Antibody recognition of an FtsK gamma domain

A surface that mixes hydrocarbon, charge and exposed backbone asks a binder to cover its nonpolar groups while still satisfying its polar ones. The site on this FtsK gamma domain-containing protein from Anaerolineae posed that problem across helix, strand and loop.

Target sequence: MNSTTNFEVTQDVRQKVIKFVIQNGFITNRQCRLLLGIGYGQAIALFRKLVESGELIREGKTSSVRYRLPIK

Starting antibody Fv: VH: QVQLVQSGAEVKKPGASVKVSCKASGYTFADYIMNWVRQATGQGLEWMGGMLPKFDISGYAQKFQGRVTMTTNTAISTAYMELSSLRSEDTAVYYCVRTIIIRLGDLLSYILDPWGQGTLVTVSS VL: QSVLTQPPSASGTPGQRVTISCSGSSSNIGGNYVSWYQQLPGTAPKLLIYSNNKRPSGVPDRFSGSKSGTSASLAIGGLQSEDEADYYCAAESDSDGEANVFGGGTRLTVL

The predicted pose of the binder on its target:
């Protein structure tokens, strides 16, 4: 299994995360790990990609970071 | 002026489905979550789910998973909520309501504003 | 059973100050902003207080909100007959699968 350079945000993963944020208001790294069954670093990489694509926005600082939907 | 105008009252029999519409005006429809909240007569407010039109993705409260579908038609700025397998306890006023974001430094606050006028759905034999 | 706990009723006479409590947990009120909604008889809810203590335009300053720990409070000073309504607190929650959790509502009667 090749997991280091090819972590991709599949449509299924994207939809699960966005749906979770609609359901819960936000998502944290811990919630993401529980939701998807992934590790800490994988959740960071996922969030980075979703923020870069404009599908999530980052809220808070350092130890209290959570992610929201990009609504106005 | 931001406004949400809902479809009219419905009378249904148990086992049927109902689809309520909510037409939005005065804002960019696709950029905000549209929620559905219901209220049985003399009872409190119950969040059913929400939908973000620009992503075409819905999220539902656990209680309604499998019975509710929330969709939009962005071309006419209209949201829909369909509830199936109706029971008498589904008799309620159904509201659409927009989520807006308030930015407070690095923190965000979500609030529900405005509310539609409500749609009474009566389920009776 | 609402996620947030409010007294089911409250009362006061014109001119008095009334408070309505809203009790939650660290996963909702404790970590998130609180809003309050007023529902006049036969009408849709209307935003009354947001971000714990802020009033939208058109809401009189006799309405005020506060939050401490896992609890919130709505205060209504100079009580008037038109304040007779149902009042709901609301917050986001990080644990319940519901983006918005509500209190059970408080029916305020103006005597």
């Amino acid at each position: 299994m090749n997991s280091t350079t090819n972590f991709e945000v599949t449509q299924d993963v994207r939809q699960k995360v966005i749906k979770f944020v609609i359901q819960n208001g936000f998502i944290t790294n811990r919630q993401c790990r529980l939701l998807l069954g992934i590790g800490y670093g994988q959740a960071i990489a996922l969030f980075r990609k979703l923020v870069e694509s404009g599908e999530l926005i980052r809220e808070g600082k350092t130890s209290s970071v959570r992610y929201r939907l990009p609504i106005k | 002026q931001v406004q949400l105008v809902q479809s009219g009252a419905e009378v249904k029999k148990p086992g049927a489905s109902v689809k309520v519409s909510c037409k939005a005006s005065g804002y960019t429809f696709a950029d905000y979550i549209m929620n559905w909240v219901r209220q049985a007569t003399g009872q409190g407010l119950e969040w059913m789910g929400g939908m973000l039109p620009k992503f075409d993705i819905s999220g539902y409260a656990q209680k309604f998973q499998g019975r509710v579908t929330m969709t939009t038609n962005t071309a006419i700025s209209t949201a829909y909520m369909e509830l199936s397998s109706l029971r008498s306890e589904d008799t309620a006023v159904y509201y659409c309501v927009r989520t807006i974001i308030i930015r407070l430094g690095d923190l965000l606050s979500y609030i529900l504003d405005p509310w539609g006028q409500g749609t009474l759905v009566t389920v009776s034999s | 059973q609402s996620v947030l706990t409010q007294p089911p009723s409250a009362s006061g006479t014109p001119g008095q100050r009334v408070t309505i409590s809203c009790s939650g947990s660290s996963s909702n009120i404790g970590g998130n902003y609180v809003s309050w909604y007023q529902q006049l008889p036969g009408t849709a809810p209307k935003l009354l207080i947001y971000s714990n203590n802020k009033r939208p335009s058109g809401v009189p300053d006799r309405f005020s909100g506060s939050k401490s720990g896992t609890s919130a409070s709505l205060a209504i000073g100079g009580l008037q007959s038109e304040d007779e309504a149902d009042y709901y607190c609301a917050a986001e929650s990080d644990s319940d699968g519901e983006a918005n959790v509500f209190g059970g509502g408080t029916r305020l009667t103006v005597l």

Heavy- and light-chain residues carry the prefixes H: and L:, target residues carry none, and numbering is sequential along each chain. Every structure and every verdict on binding came from computation, with nothing measured.

In the starting model, CDR-H2 lay against the helix bearing I18 and I22, while CDR-H1 and CDR-H3 gripped the tail ending in I71 and K72. CDR-H3 also reached E59 and R68 on the strands, and the light chain met Q23, N24 and R66. Each design was built on the best so far, the incumbent, and compared with it.

H:Y32H/H:Y110G was predicted to be severely damaging. In CDR-H1, H:Y32 had packed against K72; in CDR-H3, H:Y110 had covered R68 and I71 and hydrogen-bonded to the L69 backbone. Glycine could supply neither ring nor hydroxyl, but no reliable complex emerged to show which mutation mattered.

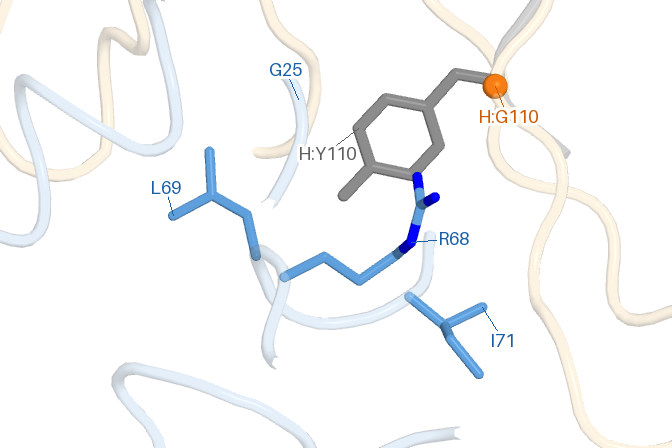
H:Y110G near G25, R68, L69 and I71, with the old side chain gray, the new one orange and target residues blue. In every panel, a dashed line is a polar contact in that particular model; the discussion ignores those that don't recur across predictions.

H:I101L/L:E98T outperformed the starting antibody in silico and became the incumbent. In CDR-H3, leucine kept the packing on I71 and the backbone bond to K72, though it no longer packed on that lysine. In CDR-L3, threonine only grazed Q23 and N24, where glutamate had made a backbone bond to Q23. Elsewhere H:Y110 gained G25 and H:L107 left E59. These modest shifts did not clearly explain the improvement.

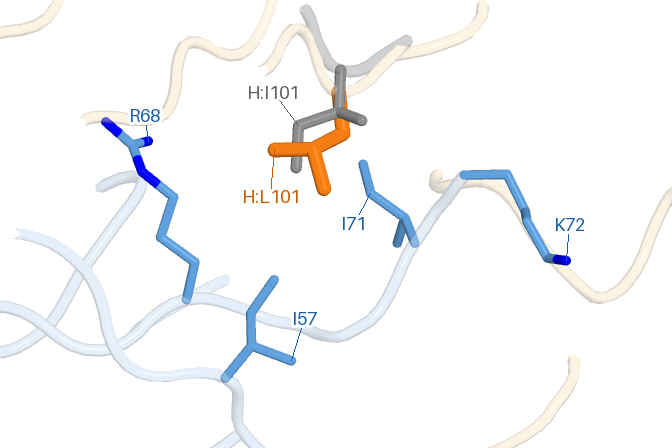
H:I101L beside I57, R68, I71 and K72.

With L:G31L/L:S93K, predicted binding was reduced. The CDR-L1 glycine had brushed R66, whereas leucine found no steady partner; the CDR-L3 lysine packed on N24, which serine had scarcely reached. CDR-H3 contacts also changed: H:D106 lost its backbone bond to G60 and its packing on K61, and H:R103 paired with E59 but approached the like-charged R68. That rearrangement may have outweighed the local gain.

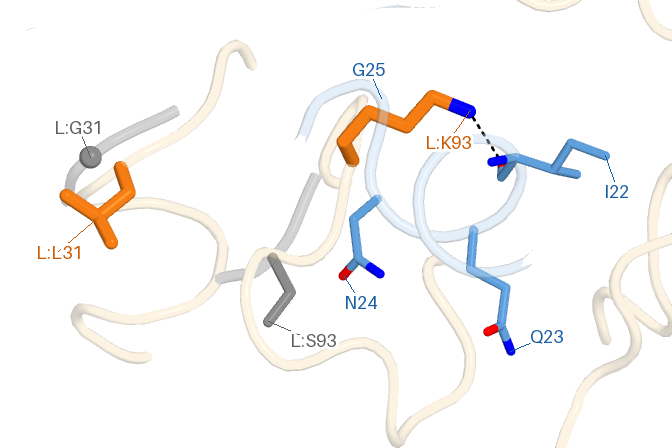
L:S93K and L:G31L with I22, Q23, N24 and G25, the old binder superposed on the new pose.

H:I33W/L:S93G was far inferior by the score and gave no trustworthy pose. H:I33 in CDR-H1 had rested on I71, while L:S93 lay at the fringe near N24 and F26. An indole may have crowded the isoleucine's space, although glycine could also have loosened CDR-L3.

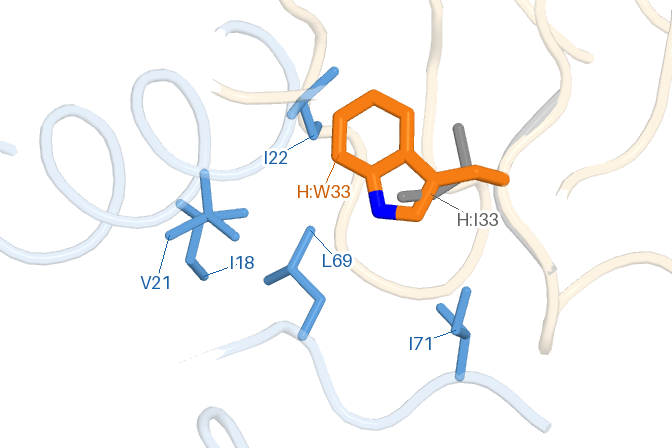
H:I33W among I18, V21, I22, L69 and I71, the variant superposed on the earlier pose.

H:Y110K/L:D94G was predicted to be tolerated, but did not displace the incumbent. Lysine gave up the tyrosine's packing and hydrogen bond, merely skimming G25. Glycine in CDR-L3 retained a backbone bond to Q31 but lost the aspartate's contact with F26 and salt bridge to R66. New packing by H:L101 on R68 and by H:L107 on E59 and R66 perhaps compensated.

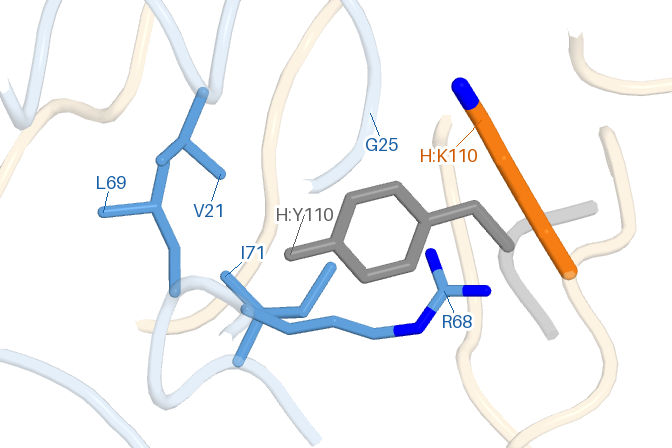
H:Y110K near V21, G25, R68, L69 and I71.

H:Y32W/H:G59E was predicted to weaken binding sharply, and no dependable complex was found. Tryptophan enlarged the ring that had met K72. H:G59 in CDR-H2 had lain just off K19, I22 and Q23, where a glutamate might have lacked room or buried its charge. Either could have been responsible.

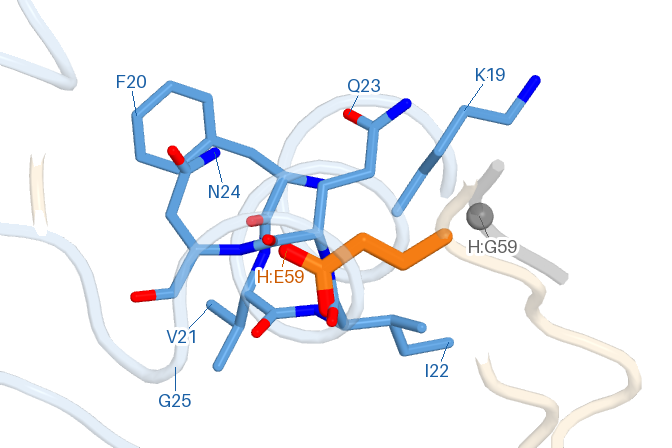
H:G59E by the target segment from K19 to G25, the variant superposed on the earlier pose.

H:Y32L/H:I100V underperformed badly in silico, again without a credible pose. H:I100 in CDR-H3 had hardly met I71 and K72, and valine removed just one carbon. Losing the flat ring against the K72 side chain seemed the likelier cause, though it was not tested alone.

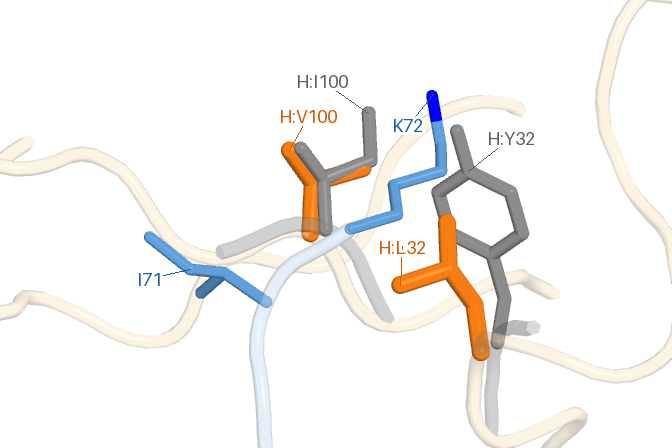
H:Y32L and H:I100V next to I71 and K72.

For H:Y32H/H:Y110D, predicted binding was greatly reduced and the pose unresolved. Histidine replaced the phenol beside K72, while aspartate put a short, charged group where tyrosine had covered G25, R68 and I71. The nearby arginine evidently offered no rescue, perhaps because a carboxylate is costly to strip of water beside nonpolar surface.

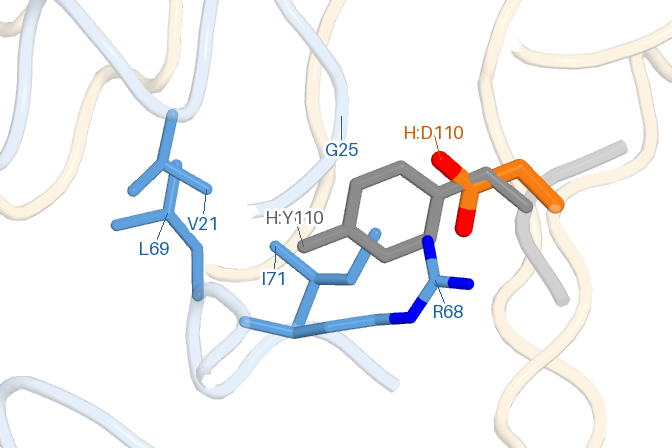
H:Y110D near V21, G25, R68, L69 and I71, the variant superposed on the earlier pose.

H:I57Q/H:I100W was inferior by the score. H:I57 in CDR-H2 had packed on Q15, I18, K19 and I22. Glutamine kept the first two and hydrogen-bonded to K19, as did the H:S58 backbone, but it lost I22. Tryptophan remained as marginal to I71 and K72 as its predecessor. The new polar bonds apparently did not repay the lost hydrophobic fit.

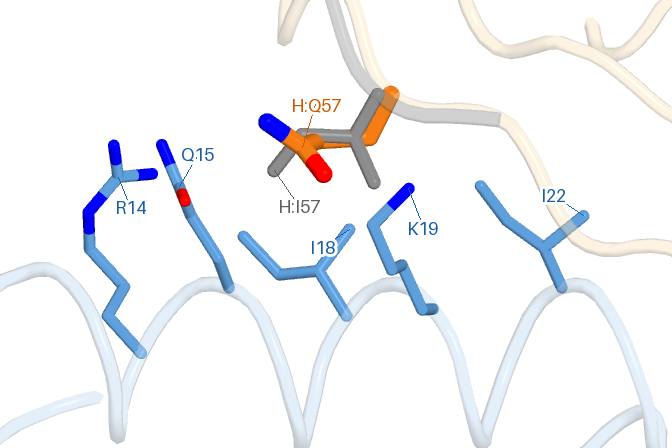
H:I57Q against R14, Q15, I18, K19 and I22.

H:Y32H/H:L108V left predicted binding essentially unchanged, and the incumbent stayed. Histidine packed on K72 as tyrosine had. In CDR-H3, valine lost the leucine's reach to target I57 but preserved both packing and backbone bonds with E59 and R68. Since histidine was accommodated here, the earlier losses involving it pointed toward glycine and aspartate at H:110.

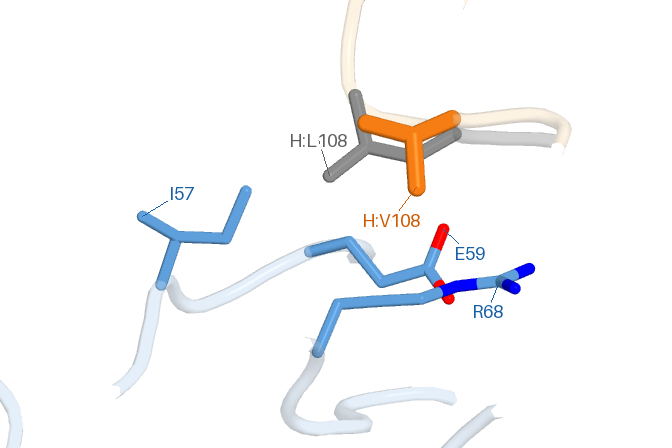
H:L108V beside I57, E59 and R68.

H:L52I/L:T98I was about level with the incumbent by the score and was not carried forward. In CDR-H2, the shifted branch kept L69 and exchanged I71 for I22, one hydrophobic partner for another. L:I98 only brushed Q23, much as threonine had, so the light chain gained little from the added hydrocarbon.

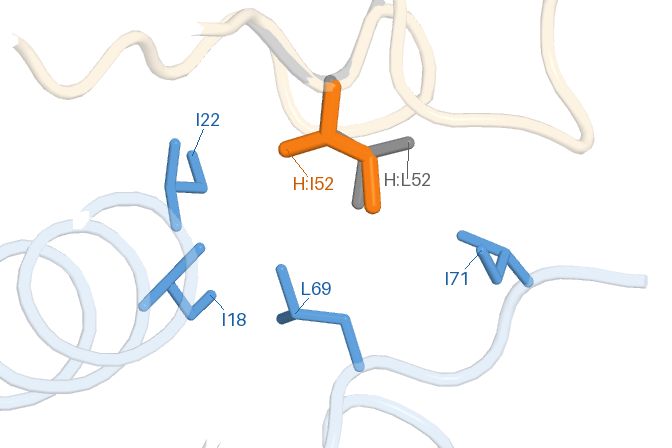
H:L52I among I18, I22, L69 and I71.

H:I57F/H:L101V was predicted to be highly damaging. Phenylalanine kept I18 but left Q15, K19 and I22 for E55 and L69. Its neighbor H:F55 lost I18 and L69, and H:K54 lost its hydrogen bond to the P70 backbone, suggesting that the new ring competed with its own loop. Valine retained the K72 backbone bond but packed on K72 instead of I71, which may have added to the cost.

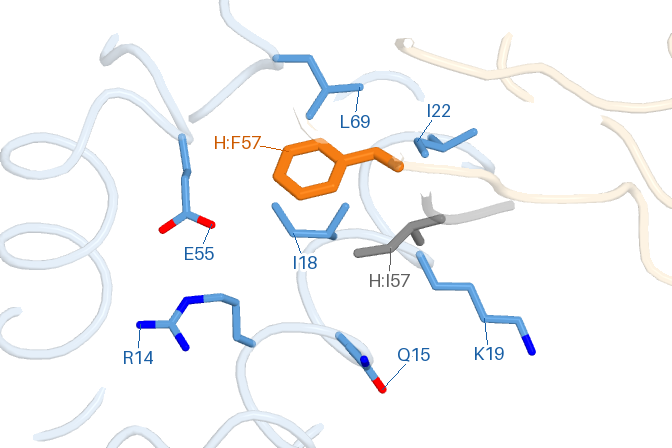
H:I57F with R14, Q15, I18, K19, I22, E55 and L69.

H:L101P/H:L108D was predicted to be roughly neutral, leaving the incumbent in place. Proline, which has no amide hydrogen, lost the backbone bond to K72 but packed on I71 and K72. Aspartate surrendered the leucine's packing and its bond to R68, keeping the backbone bond to E59 despite their like charges. The H:D106 salt bridge to K61 and the H:Y110 bond to L69 also disappeared. H:R103 bonded to the I71 backbone and H:L107 packed on E59 and G60, but these gains hardly accounted for such tolerance.

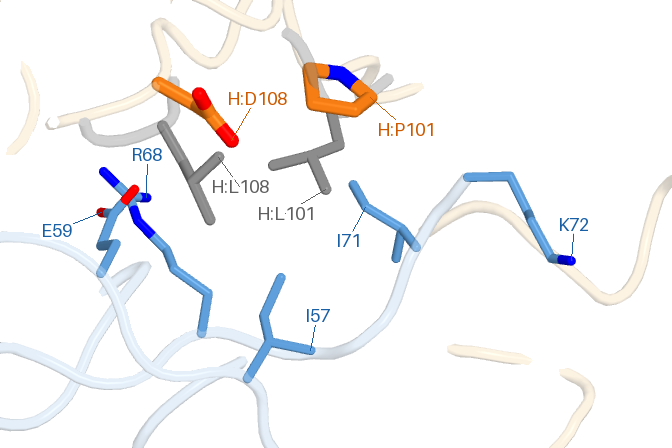
H:L108D and H:L101P near I57, E59, R68, I71 and K72.

H:L107A/H:Y110R was predicted to weaken binding. Alanine in CDR-H3, like the leucine before it, scarcely met E59 and G60. Arginine lost the tyrosine's packing and hydrogen bond and only grazed R68, while L:D94 left F26. Charge alone was an unlikely explanation, since lysine had been tolerated. H:L101 again reached R68, but this time there was no leucine at H:107 to add contacts.

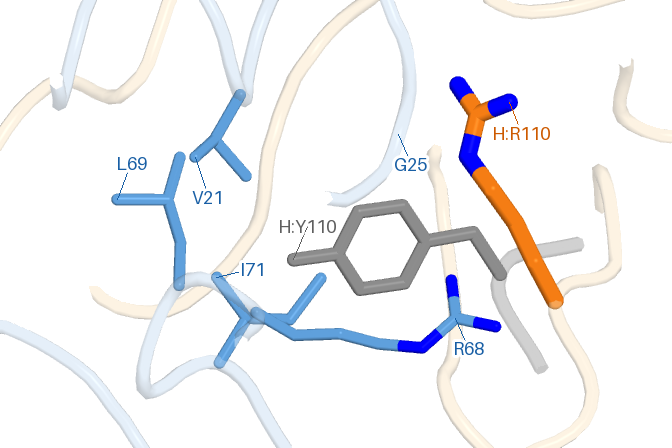
H:Y110R near V21, G25, R68, L69 and I71.

H:Y110F/L:A99L underperformed by a wide margin in silico. Phenylalanine still covered R68 and I71 but lost G25 and, lacking a hydroxyl, the bond to L69. The CDR-L3 leucine kept alanine's backbone bond to Q23 and itself packed on G25. H:F55 also left L69, and L:D94 lost its bond to Q31. Both the missing hydroxyl and the added bulk were plausible causes.

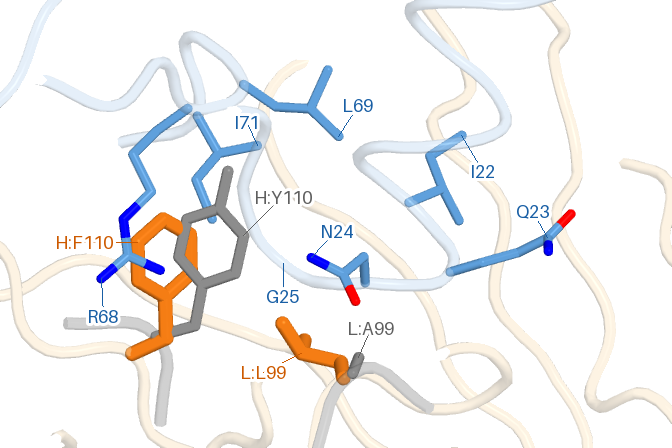
H:Y110F and L:A99L with I22 through G25, R68, L69 and I71.

With H:L52M/L:A99D, predicted binding was much reduced, and the antibody adopted a different pose. Methionine met I38 instead of L69 and I71. Aspartate abandoned Q23, packed on G39 and hydrogen-bonded to Q42 and the backbones of Y40 and G41. The carboxylate may have been hard to accommodate at the original site, and its new bonds signaled displacement rather than a better fit.

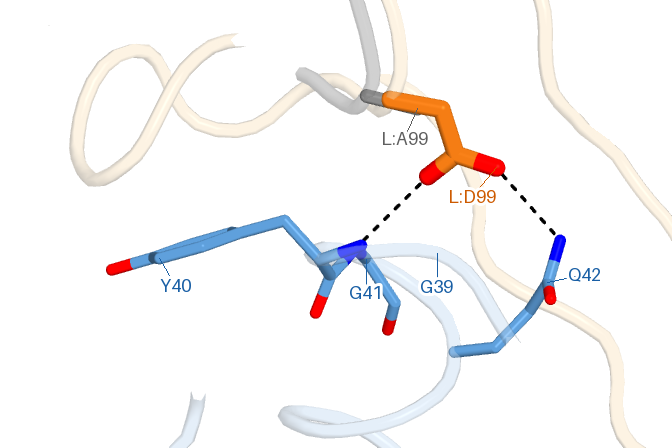
L:A99D with G39, Y40, G41 and Q42, the old binder superposed on the new pose.

L:N32F/L:A99P was predicted to be advantageous and became the incumbent. In CDR-L1, a hydrogen bond to R66 gave way to packing on both F26 and R66, partners well suited to an aromatic face. Proline lost the backbone bond to Q23 and lay lightly along I22 through G25, while L:D94 lost its bond to Q31. Added burial or a stiffer CDR-L3 could have paid for these losses; the two mutations were not separated.

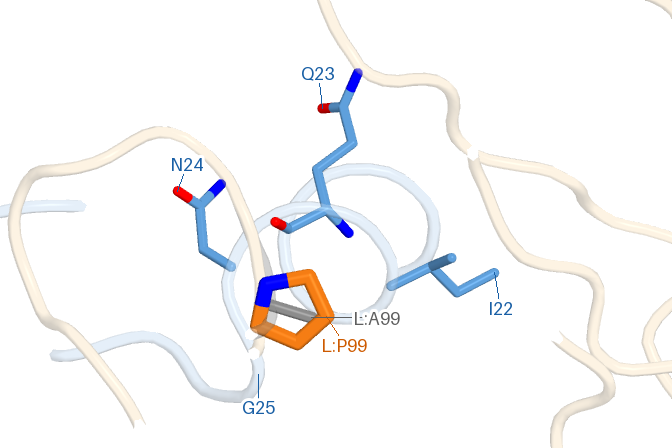
L:A99P alongside I22, Q23, N24 and G25.

H:F55L/H:Y110F was markedly inferior by the score. In CDR-H2, H:F55 had spanned I18, E55, L69 and P70, of which leucine kept only I18. H:F110 lost the L69 hydrogen bond and nearly all its packing. New contacts from H:I33 to L69 and H:L107 to E59 apparently could not offset weakening two aromatic anchors together.

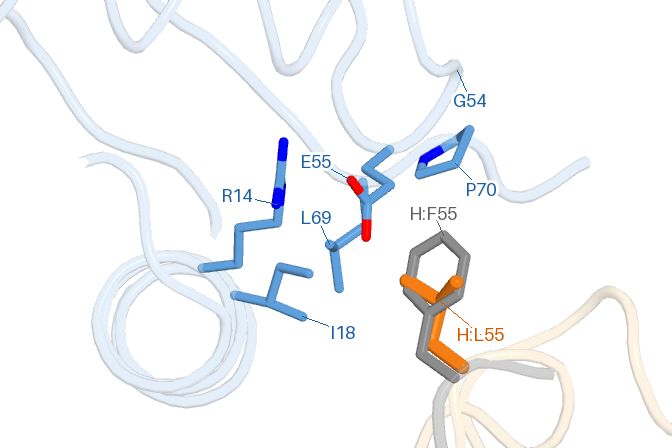
H:F55L with R14, I18, G54, E55, L69 and P70.

The best design overall carried H:I101L/L:N32F/L:E98T/L:A99P. It was far superior to the starting antibody by the score, with a confidently modelled interface in which L:T98 made a backbone bond to Q23.

Final sequence: VH: QVQLVQSGAEVKKPGASVKVSCKASGYTFADYIMNWVRQATGQGLEWMGGMLPKFDISGYAQKFQGRVTMTTNTAISTAYMELSSLRSEDTAVYYCVRTILIRLGDLLSYILDPWGQGTLVTVSS VL: QSVLTQPPSASGTPGQRVTISCSGSSSNIGGFYVSWYQQLPGTAPKLLIYSNNKRPSGVPDRFSGSKSGTSASLAIGGLQSEDEADYYCAAESDSDGTPNVFGGGTRLTVL

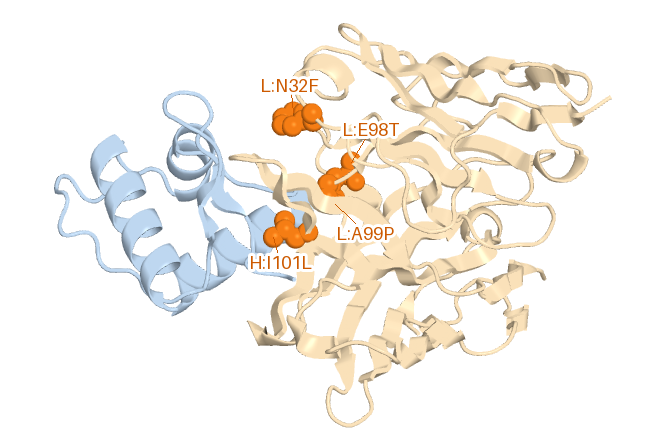
The final complex, with the target pale blue, the binder pale orange and the side chains that differ from the start as orange spheres.

Because mutations came in pairs, preferences at single positions remained inferences. The predictions favored hydrophobic cover over I18, I22, L69 and I71, supplied by aliphatic residues at H:33, H:52, H:57 and H:101 and phenylalanine at H:55. They favored tyrosine or histidine at H:32 against K72, and tyrosine at H:110, combining packing with a bond to L69, although one lysine design held level. At the light-chain edge they favored phenylalanine at L:32 against F26 and R66, together with proline at L:99.

Polar support came from backbone bonds involving H:D31, H:Y60, H:L101 and H:L108, and from the salt bridges of H:D106 with K61 and L:E92 with R68. The side chain at H:108 appeared comparatively forgiving. The predictions disfavored designs with large rings at H:33 or H:57, glutamine at H:57, glutamate at H:59, leucine or aspartate at L:99, and most replacements of H:Y110.